# Mutating a minibinder against a biotin/lipoyl-binding protein

The target is a biotin/lipoyl-binding protein from Clostridia.

Target sequence: MAKLLAPMEGKVVEVSVKDGDTVEVDDVVLVLEAMKMETPVFATDAGTIKNLKLSAGDTINEEDVICDVE

Starting binder: SAARRNLKLVAMLRPSSPEYRRLRRHMARRYGLAPDGERVIPIPGEPMDIVISPDGAMVWPDRQPSARDIRAAHRALQALLEAA

A model of the two together, with the target as the first chain:
Amino acid sequence: MAKLLAPMEGKVVEVSVKDGDTVEVDDVVLVLEAMKMETPVFATDAGTIKNLKLSAGDTINEEDVICDVE
Amino acid sequence: SAARRNLKLVAMLRPSSPEYRRLRRHMARRYGLAPDGERVIPIPGEPMDIVISPDGAMVWPDRQPSARDIRAAHRALQALLEAA
């Protein structure tokens, strides 16, 4: 089981997966906005998305856990 | 398009954003960039380029991006916007 961490603070503008989805390395999990620009956040591990509780509009901080990938 | 490379986008400004539109106008006035044109701006000291295209302003890495690379891309694009 791995954790996907936020690479920086920002606002979630799009969540591209949901709990139960399978992902491969480099699939887009969500998109952040910071400093007026967007950053896709990519899966670092292949597996099944778990514990993804973020929604568009939510704010996150650097190193916050986005989800588990198992 | 189907010709898109398998590179990971690090940062972008959407073509609809006011920041992108300001940057596009600046590039047209200062550098003659056509409305359908593309310009690649290397980021000094970083393995990444800013690509200004009709689809937005995007930062593409030469290699897999780290968290540090993402922050550097945001800073570089922000600096370009401030200069525009």

Every binding verdict here is computed from predicted structures, and nothing is measured.

## Round 1

Q: The starting binder has no reliable placement on the target, so its contacts are unknown. What comes of mutating L to Y at position 9, M to A at 12, E to Q at 19 and I to K at 70?

A: The variant is predicted to bind worse, with no dependable contacts to explain why. The starting binder remains the current lead.

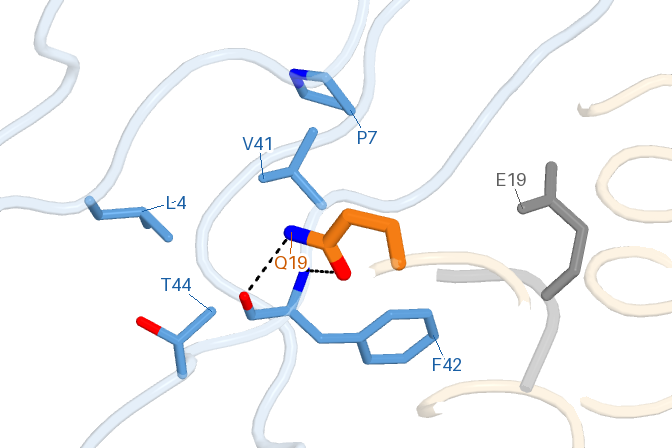
E to Q at binder position 19 (old side chain gray, new orange), with the old binder overlaid on the new pose, near target P7 and F42 (blue). In every panel, a dashed line is a polar contact in that particular model; some don't hold up in repeat predictions, and the text doesn't count them.

## Round 2

Q: With contacts still unknown, what about L to S at position 13, R to K at 71 and Q to N at 78?

A: Weaker binding is predicted. The placement stays uncertain, and the mutations are dropped.

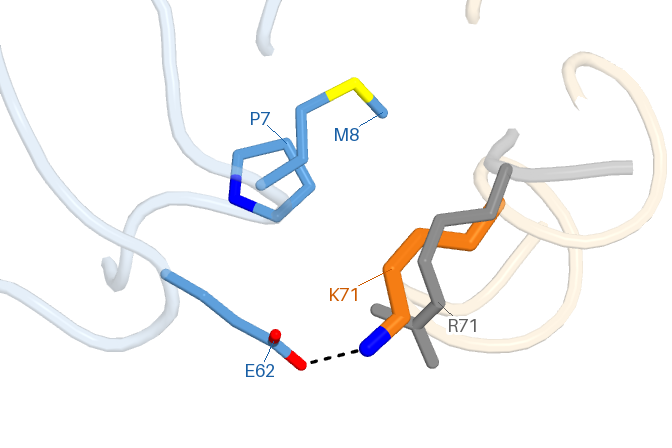
R to K at position 71, with target P7, M8 and E62.

## Round 3

Q: The binder's first strand has no established partners. How does it respond to K to H at position 8, V to L at 10, M to N at 12 and L to I at 13?

A: This version is also predicted to bind worse, again without a trustworthy structure. The current lead stands.

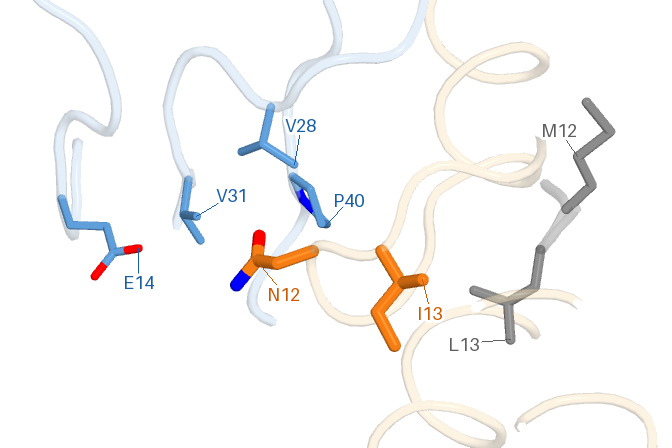
M to N at position 12 and L to I at 13, old binder overlaid on the new pose, near target V28, V31 and P40.

## Round 4

Q: What follows from R to E at position 30 and L to M at 77, two helix sites with no known contacts?

A: The design is predicted to bind more tightly and becomes the current lead. It now has a defined placement, with binder M77 against target M37 and binder E30 making no lasting contact. Hydrophobic packing between the methionines may help, but neither mutation is tested alone.

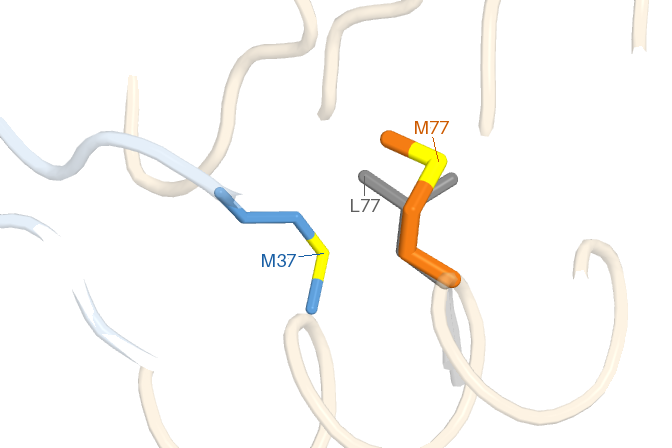
L to M at position 77, with target M37.

## Round 5

Q: Binder M12 pairs backbones with target E38. Binder H74 touches target M8, M35 and M37 and hydrogen-bonds to T39. Binder Q78 grazes target M35 and M37, while binder W60 has no steady partner. What about M to R at position 12, W to F at 60, H to V at 74 and Q to A at 78?

A: Better binding is predicted, and all four carry forward. Binder R12 keeps the backbone bond, V74 keeps the methionine contacts, A78 settles against target M35, and binder R71 reaches target M8. Compact nonpolar side chains plausibly suit this greasy patch.

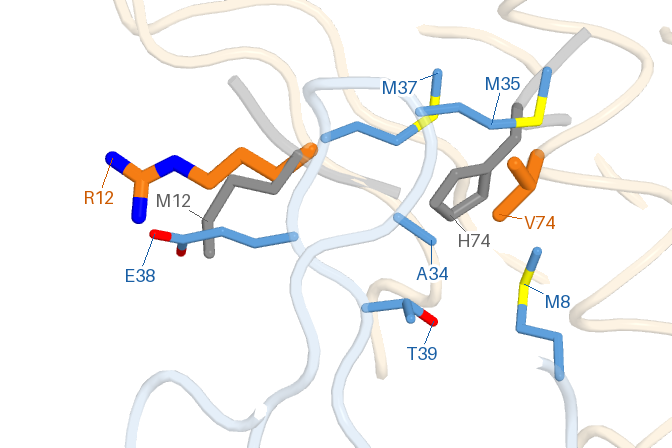
H to V at position 74 and M to R at 12, with target M8, M35, M37 and E38.

## Round 6

Q: Binder L9 brushes target P40 and F42, binder A11 meets target M37, and binder I70 rests on target P7 and T39. What happens with L to V at position 9, A to R at 11 and I to R at 70?

A: The variant is predicted to bind far worse and loses its defined placement. Large, charged arginines probably fit poorly at these packing sites.

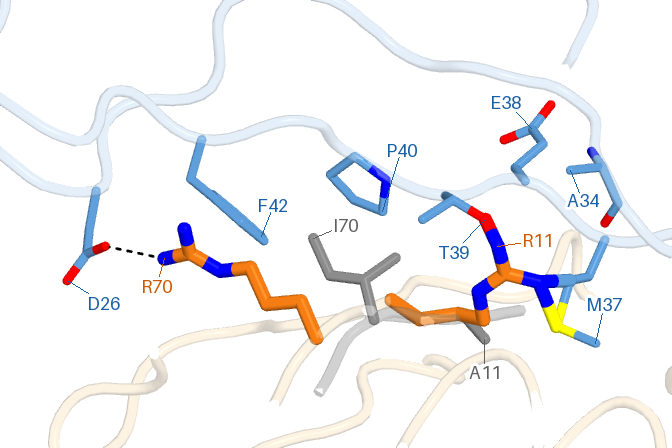
A to R at position 11 and I to R at 70, with target M37, T39 and P40.

## Round 7

Q: Neither K8 nor A79 of the binder steadily touches the target. What is the effect of K to Y at position 8 and A to R at 79?

A: Predicted binding is much weaker, so the current lead stays. No reliable complex emerges to show which mutation is responsible.

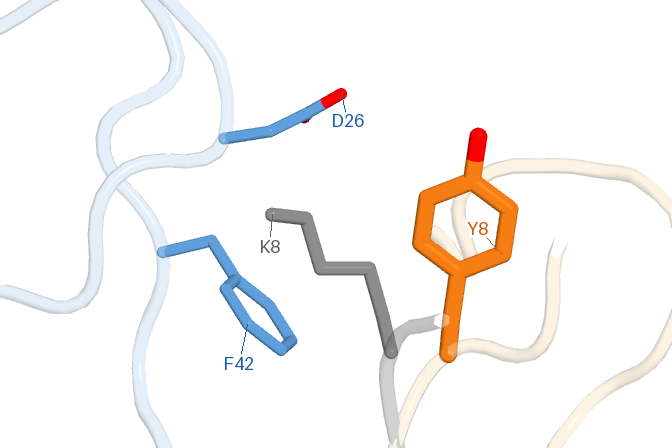
K to Y at position 8, with target D26 and F42.

## Round 8

Q: Binder E19 lies against target K36, while binder K8 and P61 lack steady partners. What about K to Y at position 8, E to A at 19 and P to S at 61?

A: This design is predicted to bind far more tightly and becomes the current lead. Binder Y8 hydrogen-bonds to target D26 and lies against F42, a natural pairing for a hydroxyl and an aromatic ring. Binder A19 only skims target K36, and binder S61 has no steady partner. Binder L13 gains target K36, and binder Q64 gains target F42 and the A43 backbone.

Tyrosine also appears in round 7, so any benefit seems to depend on the accompanying mutations.

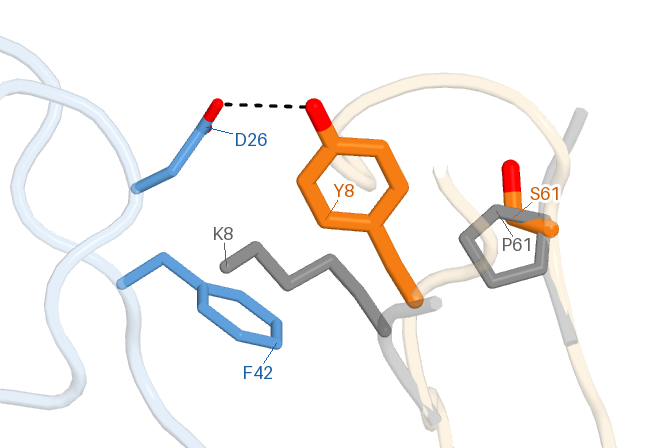
K to Y at position 8 and P to S at 61, with target D26 and F42.

## Round 9

Q: Binder L13 touches target K36 and M37, binder R14 forms a salt bridge with target E38, binder Q64 hydrogen-bonds to target D26 and A43, and binder M77 meets target M37. What comes of L to H at position 13, R to N at 14, Q to Y at 64 and M to L at 77?

A: Far worse binding is predicted. Binder N14 loses the salt bridge, H13 loses target K36, and binder Y64 trades the glutamine's hydrogen bonds for one to the target F42 backbone. The lost polar links are a likely cause.

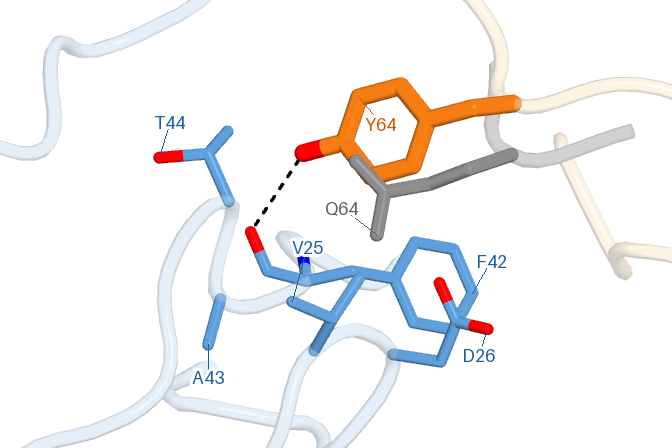
Q to Y at position 64, with target D26, F42, A43 and T44.

## Round 10

Q: Binder A11 and P65 touch target M37 and F42 respectively, and binder R22 sits near the like-charged target K36. What about A to R at position 11, R to S at 22 and P to E at 65?

A: The variant is predicted to bind much more weakly, with no settled placement. Any relief of charge repulsion is apparently outweighed. As in round 6, arginine at 11 may crowd the interface.

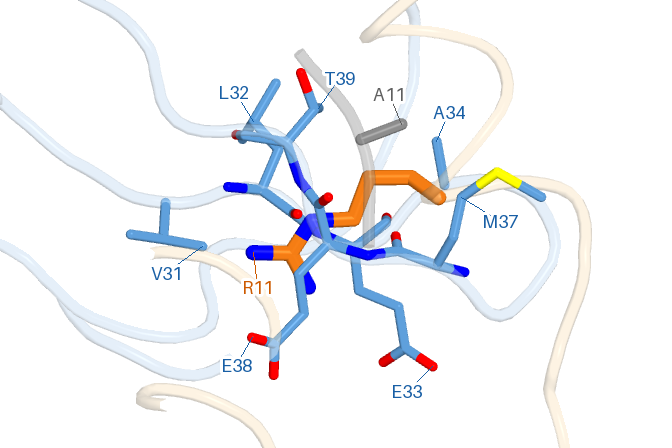
A to R at position 11, overlaid on the earlier pose, near target M37, E38 and T39.

## Round 11

Q: Binder V10 hydrogen-bonds through its backbone to target T39, binder R14 pairs with target E38, and binder V74 and A78 face the target's methionines. What follows from V to L at position 10, R to S at 14, V to M at 74 and A to L at 78?

A: Predicted binding is far worse, and the placement becomes unreliable. The larger side chains may overfill the interface, and serine cannot form the salt bridge.

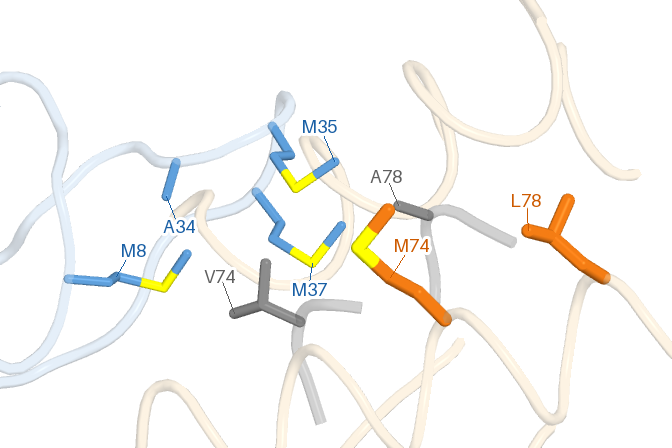
V to M at position 74 and A to L at 78, overlaid on the earlier pose, near target M8, M35 and M37.

## Round 12

Q: Binder A11 meets target M37, binder A67 and I70 touch target P7, and binder V74 contacts target A34 and the methionines. What about A to S at positions 11 and 67, I to V at 70 and V to L at 74?

A: Though chemically modest, the changes give a design predicted to bind far more weakly. Binder S67 hydrogen-bonds to the target P7 backbone, but binder R71 loses its own bond there and its contact with target M8. Binder S11 leaves target M37. The helix's fit seems sensitive to shape.

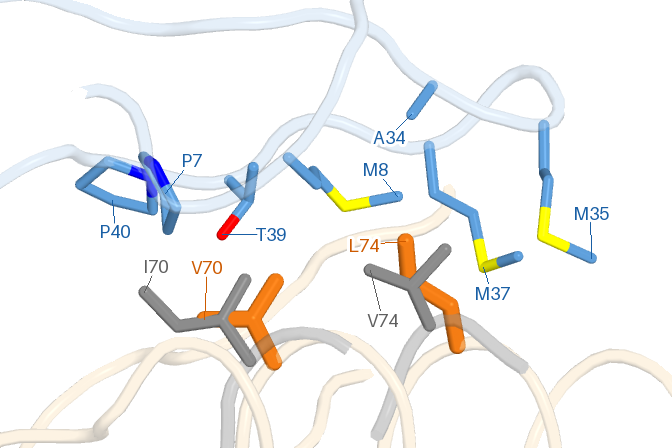
V to L at position 74 and I to V at 70, with target P7, M8, M37 and T39.

## Round 13

Q: Binder L9 touches target P40, binder Q64 target D26, F42 and A43, binder A67 target P7, and binder V74 the methionine patch. What happens with L to F at position 9, Q to I at 64, A to I at 67 and V to I at 74?

A: The design is predicted to bind much worse. Binder I64 touches target V25 and D26 but loses the hydrogen bonds, while binder R71 and A78 lose their methionine contacts. Extra hydrophobic bulk appears to be a poor substitute for fit.

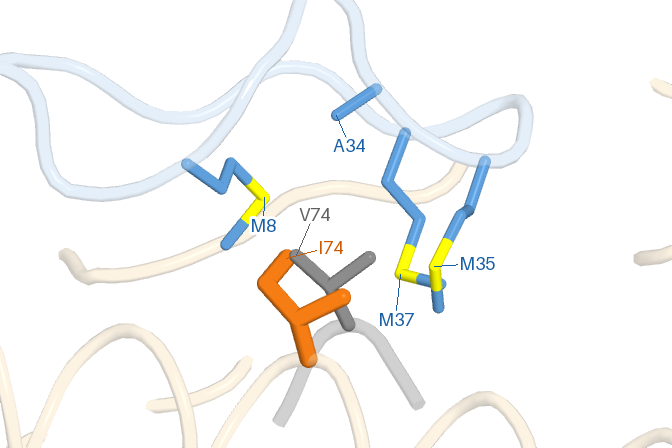
V to I at position 74, with target M8, A34, M35 and M37.

## Round 14

Q: Binder Y8 engages target D26 and F42, and binder A78 touches target M35. What if both revert, Y to K at position 8 and A to Q at 78?

A: Much weaker binding is predicted. Binder K8 forms a salt bridge with target D26 but misses F42, and binder Q78 hydrogen-bonds to the target M35 backbone. Binder Q64 loses its bond to target A43. The new polar contacts apparently cannot replace the ring and the small alanine.

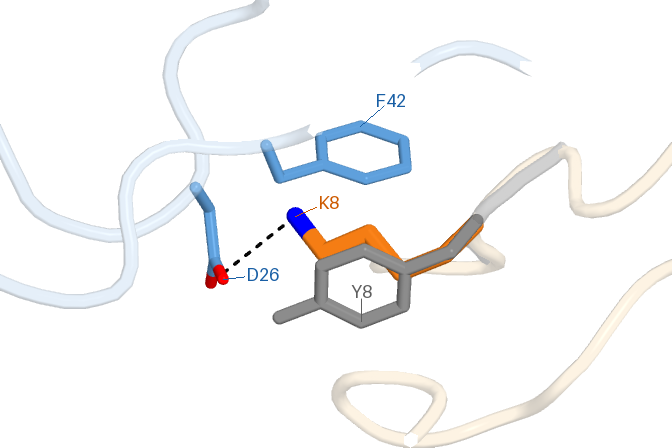
Y to K at position 8, with target D26 and F42.

## Round 15

Q: Binder R14 pairs with target E38, and binder A67 rests on target P7. What about R to L at position 14 and A to S at 67?

A: This variant is predicted to bind far worse. Binder L14 hardly reaches target E38, whereas binder S67 still touches target P7. The lost salt bridge is the likelier cause, although the serine may contribute.

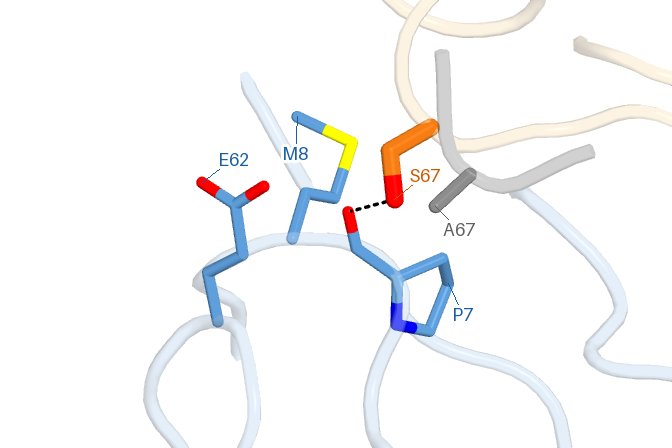
A to S at position 67, with target P7, M8 and E62.

## Round 16

Q: The binder V10 backbone bonds to target T39, and binder A67 meets target P7. What comes of V to L at position 10 and A to L at 67?

A: Predicted binding weakens sharply, leaving no dependable placement. One or both sites probably lack room for leucine.

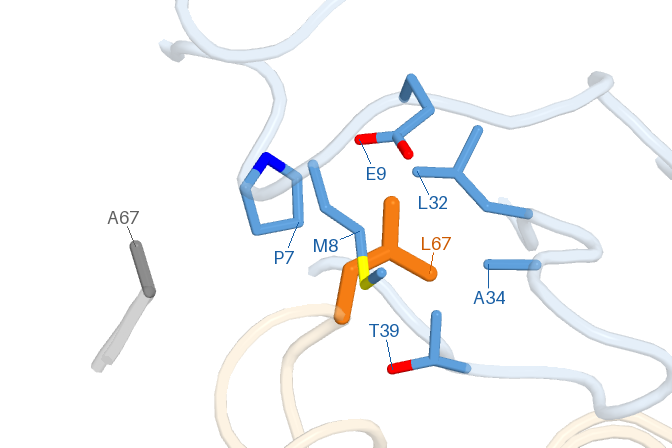
A to L at position 67, overlaid on the earlier pose, near target P7, M8 and E9.

## Round 17

Q: Binder D69 has no steady partner, and binder M77 touches target M37. What about D to E at position 69 and M to L at 77?

A: The variant is predicted to bind about as well, and the current lead is kept. Binder L77 still meets target M37, so methionine seems unnecessary here despite round 4. Binder A11 and L13 lose target M37, and binder V74 loses target A34, suggesting that those particular contacts are dispensable.

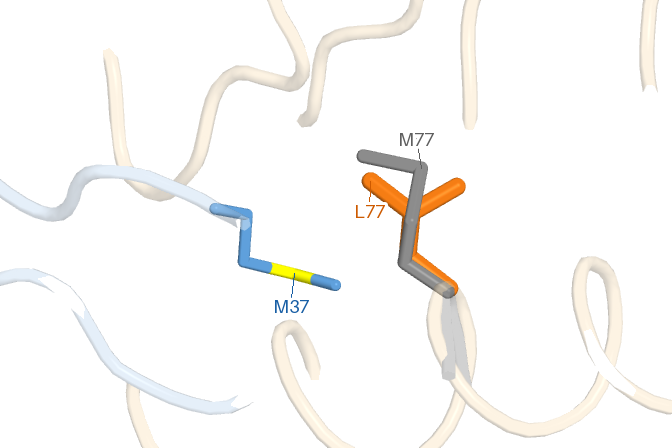
M to L at position 77, with target M37.

## Round 18

Q: Binder I70 lies against target P7 and T39, and binder A78 against target M35. What follows from I to N at position 70 and A to K at 78?

A: Far weaker binding is predicted. Binder N70 retains only target P7, binder K78 merely grazes the methionines, and binder V10 loses its backbone bond. Binder R71 also loses packing against target M8 and E62. Polar side chains on this face may unsettle both helix and strand.

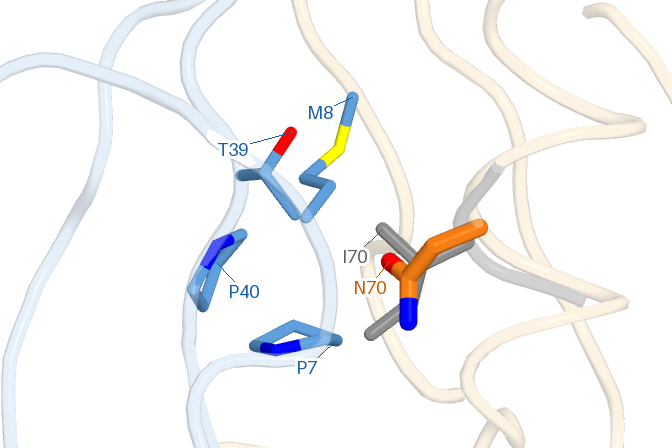
I to N at position 70, with target P7, M8, T39 and P40.

## Round 19

Q: Binder R12 pairs backbones with target E38, binder L13 touches target K36 and M37, and binder I70 touches target P7 and T39. What about R to A at position 12, L to G at 13 and I to S at 70?

A: The design is predicted to bind much worse and cannot be placed reliably. Lost hydrophobic surface and a strand loosened by glycine are plausible reasons.

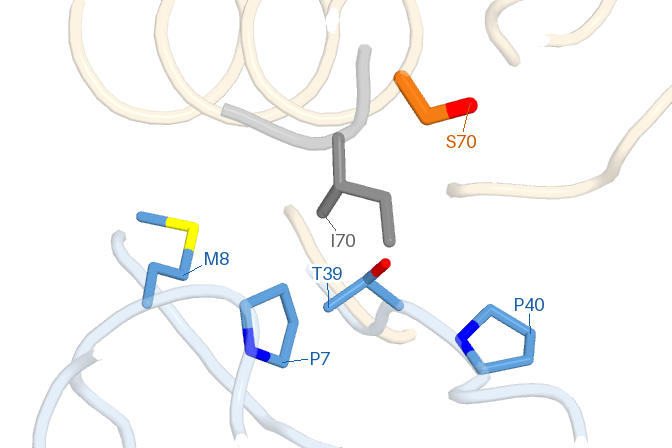
I to S at position 70, overlaid on the earlier pose, near target P7 and T39.

## What the predictions favor

The best design comes from round 8, carries the mutations of rounds 4, 5 and 8, and is predicted to bind far more tightly than the start.

Final binder: SAARRNLYLVARLRPSSPAYRRLRRHMAREYGLAPDGERVIPIPGEPMDIVISPDGAMVFSDRQPSARDIRAAVRAMAALLEAA

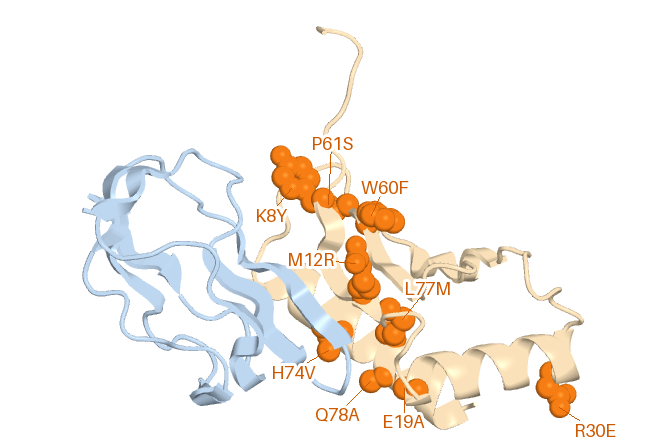
The final complex, with the target pale blue, the binder pale orange and side chains that differ from the start as orange spheres.

Because mutations always come in groups, preferences at single positions are inferences.

Along the binder's first strand, the predictions favor backbone hydrogen bonds from positions 10 and 12 to target T39 and E38, with valine at 10, a small alanine at 11 and a hydrophobic leucine at 13. At one end, binder Y8 and the polar loop residue Q64 engage target D26 and F42. At the other, binder R14 offers a positive charge to target E38.

On the binder's second helix, they favor closely fitting nonpolar side chains. Binder A67 and I70 cover target P7, while binder V74, A78 and either methionine or leucine at 77 cover the patch of target M8, M35 and M37. Binder R71 adds a salt bridge to target E62.

The predictions argue against arginine at binder position 11, extra bulk at 10, 67, 74 or 78, polar residues at 70, and giving up Y8, R14 or Q64.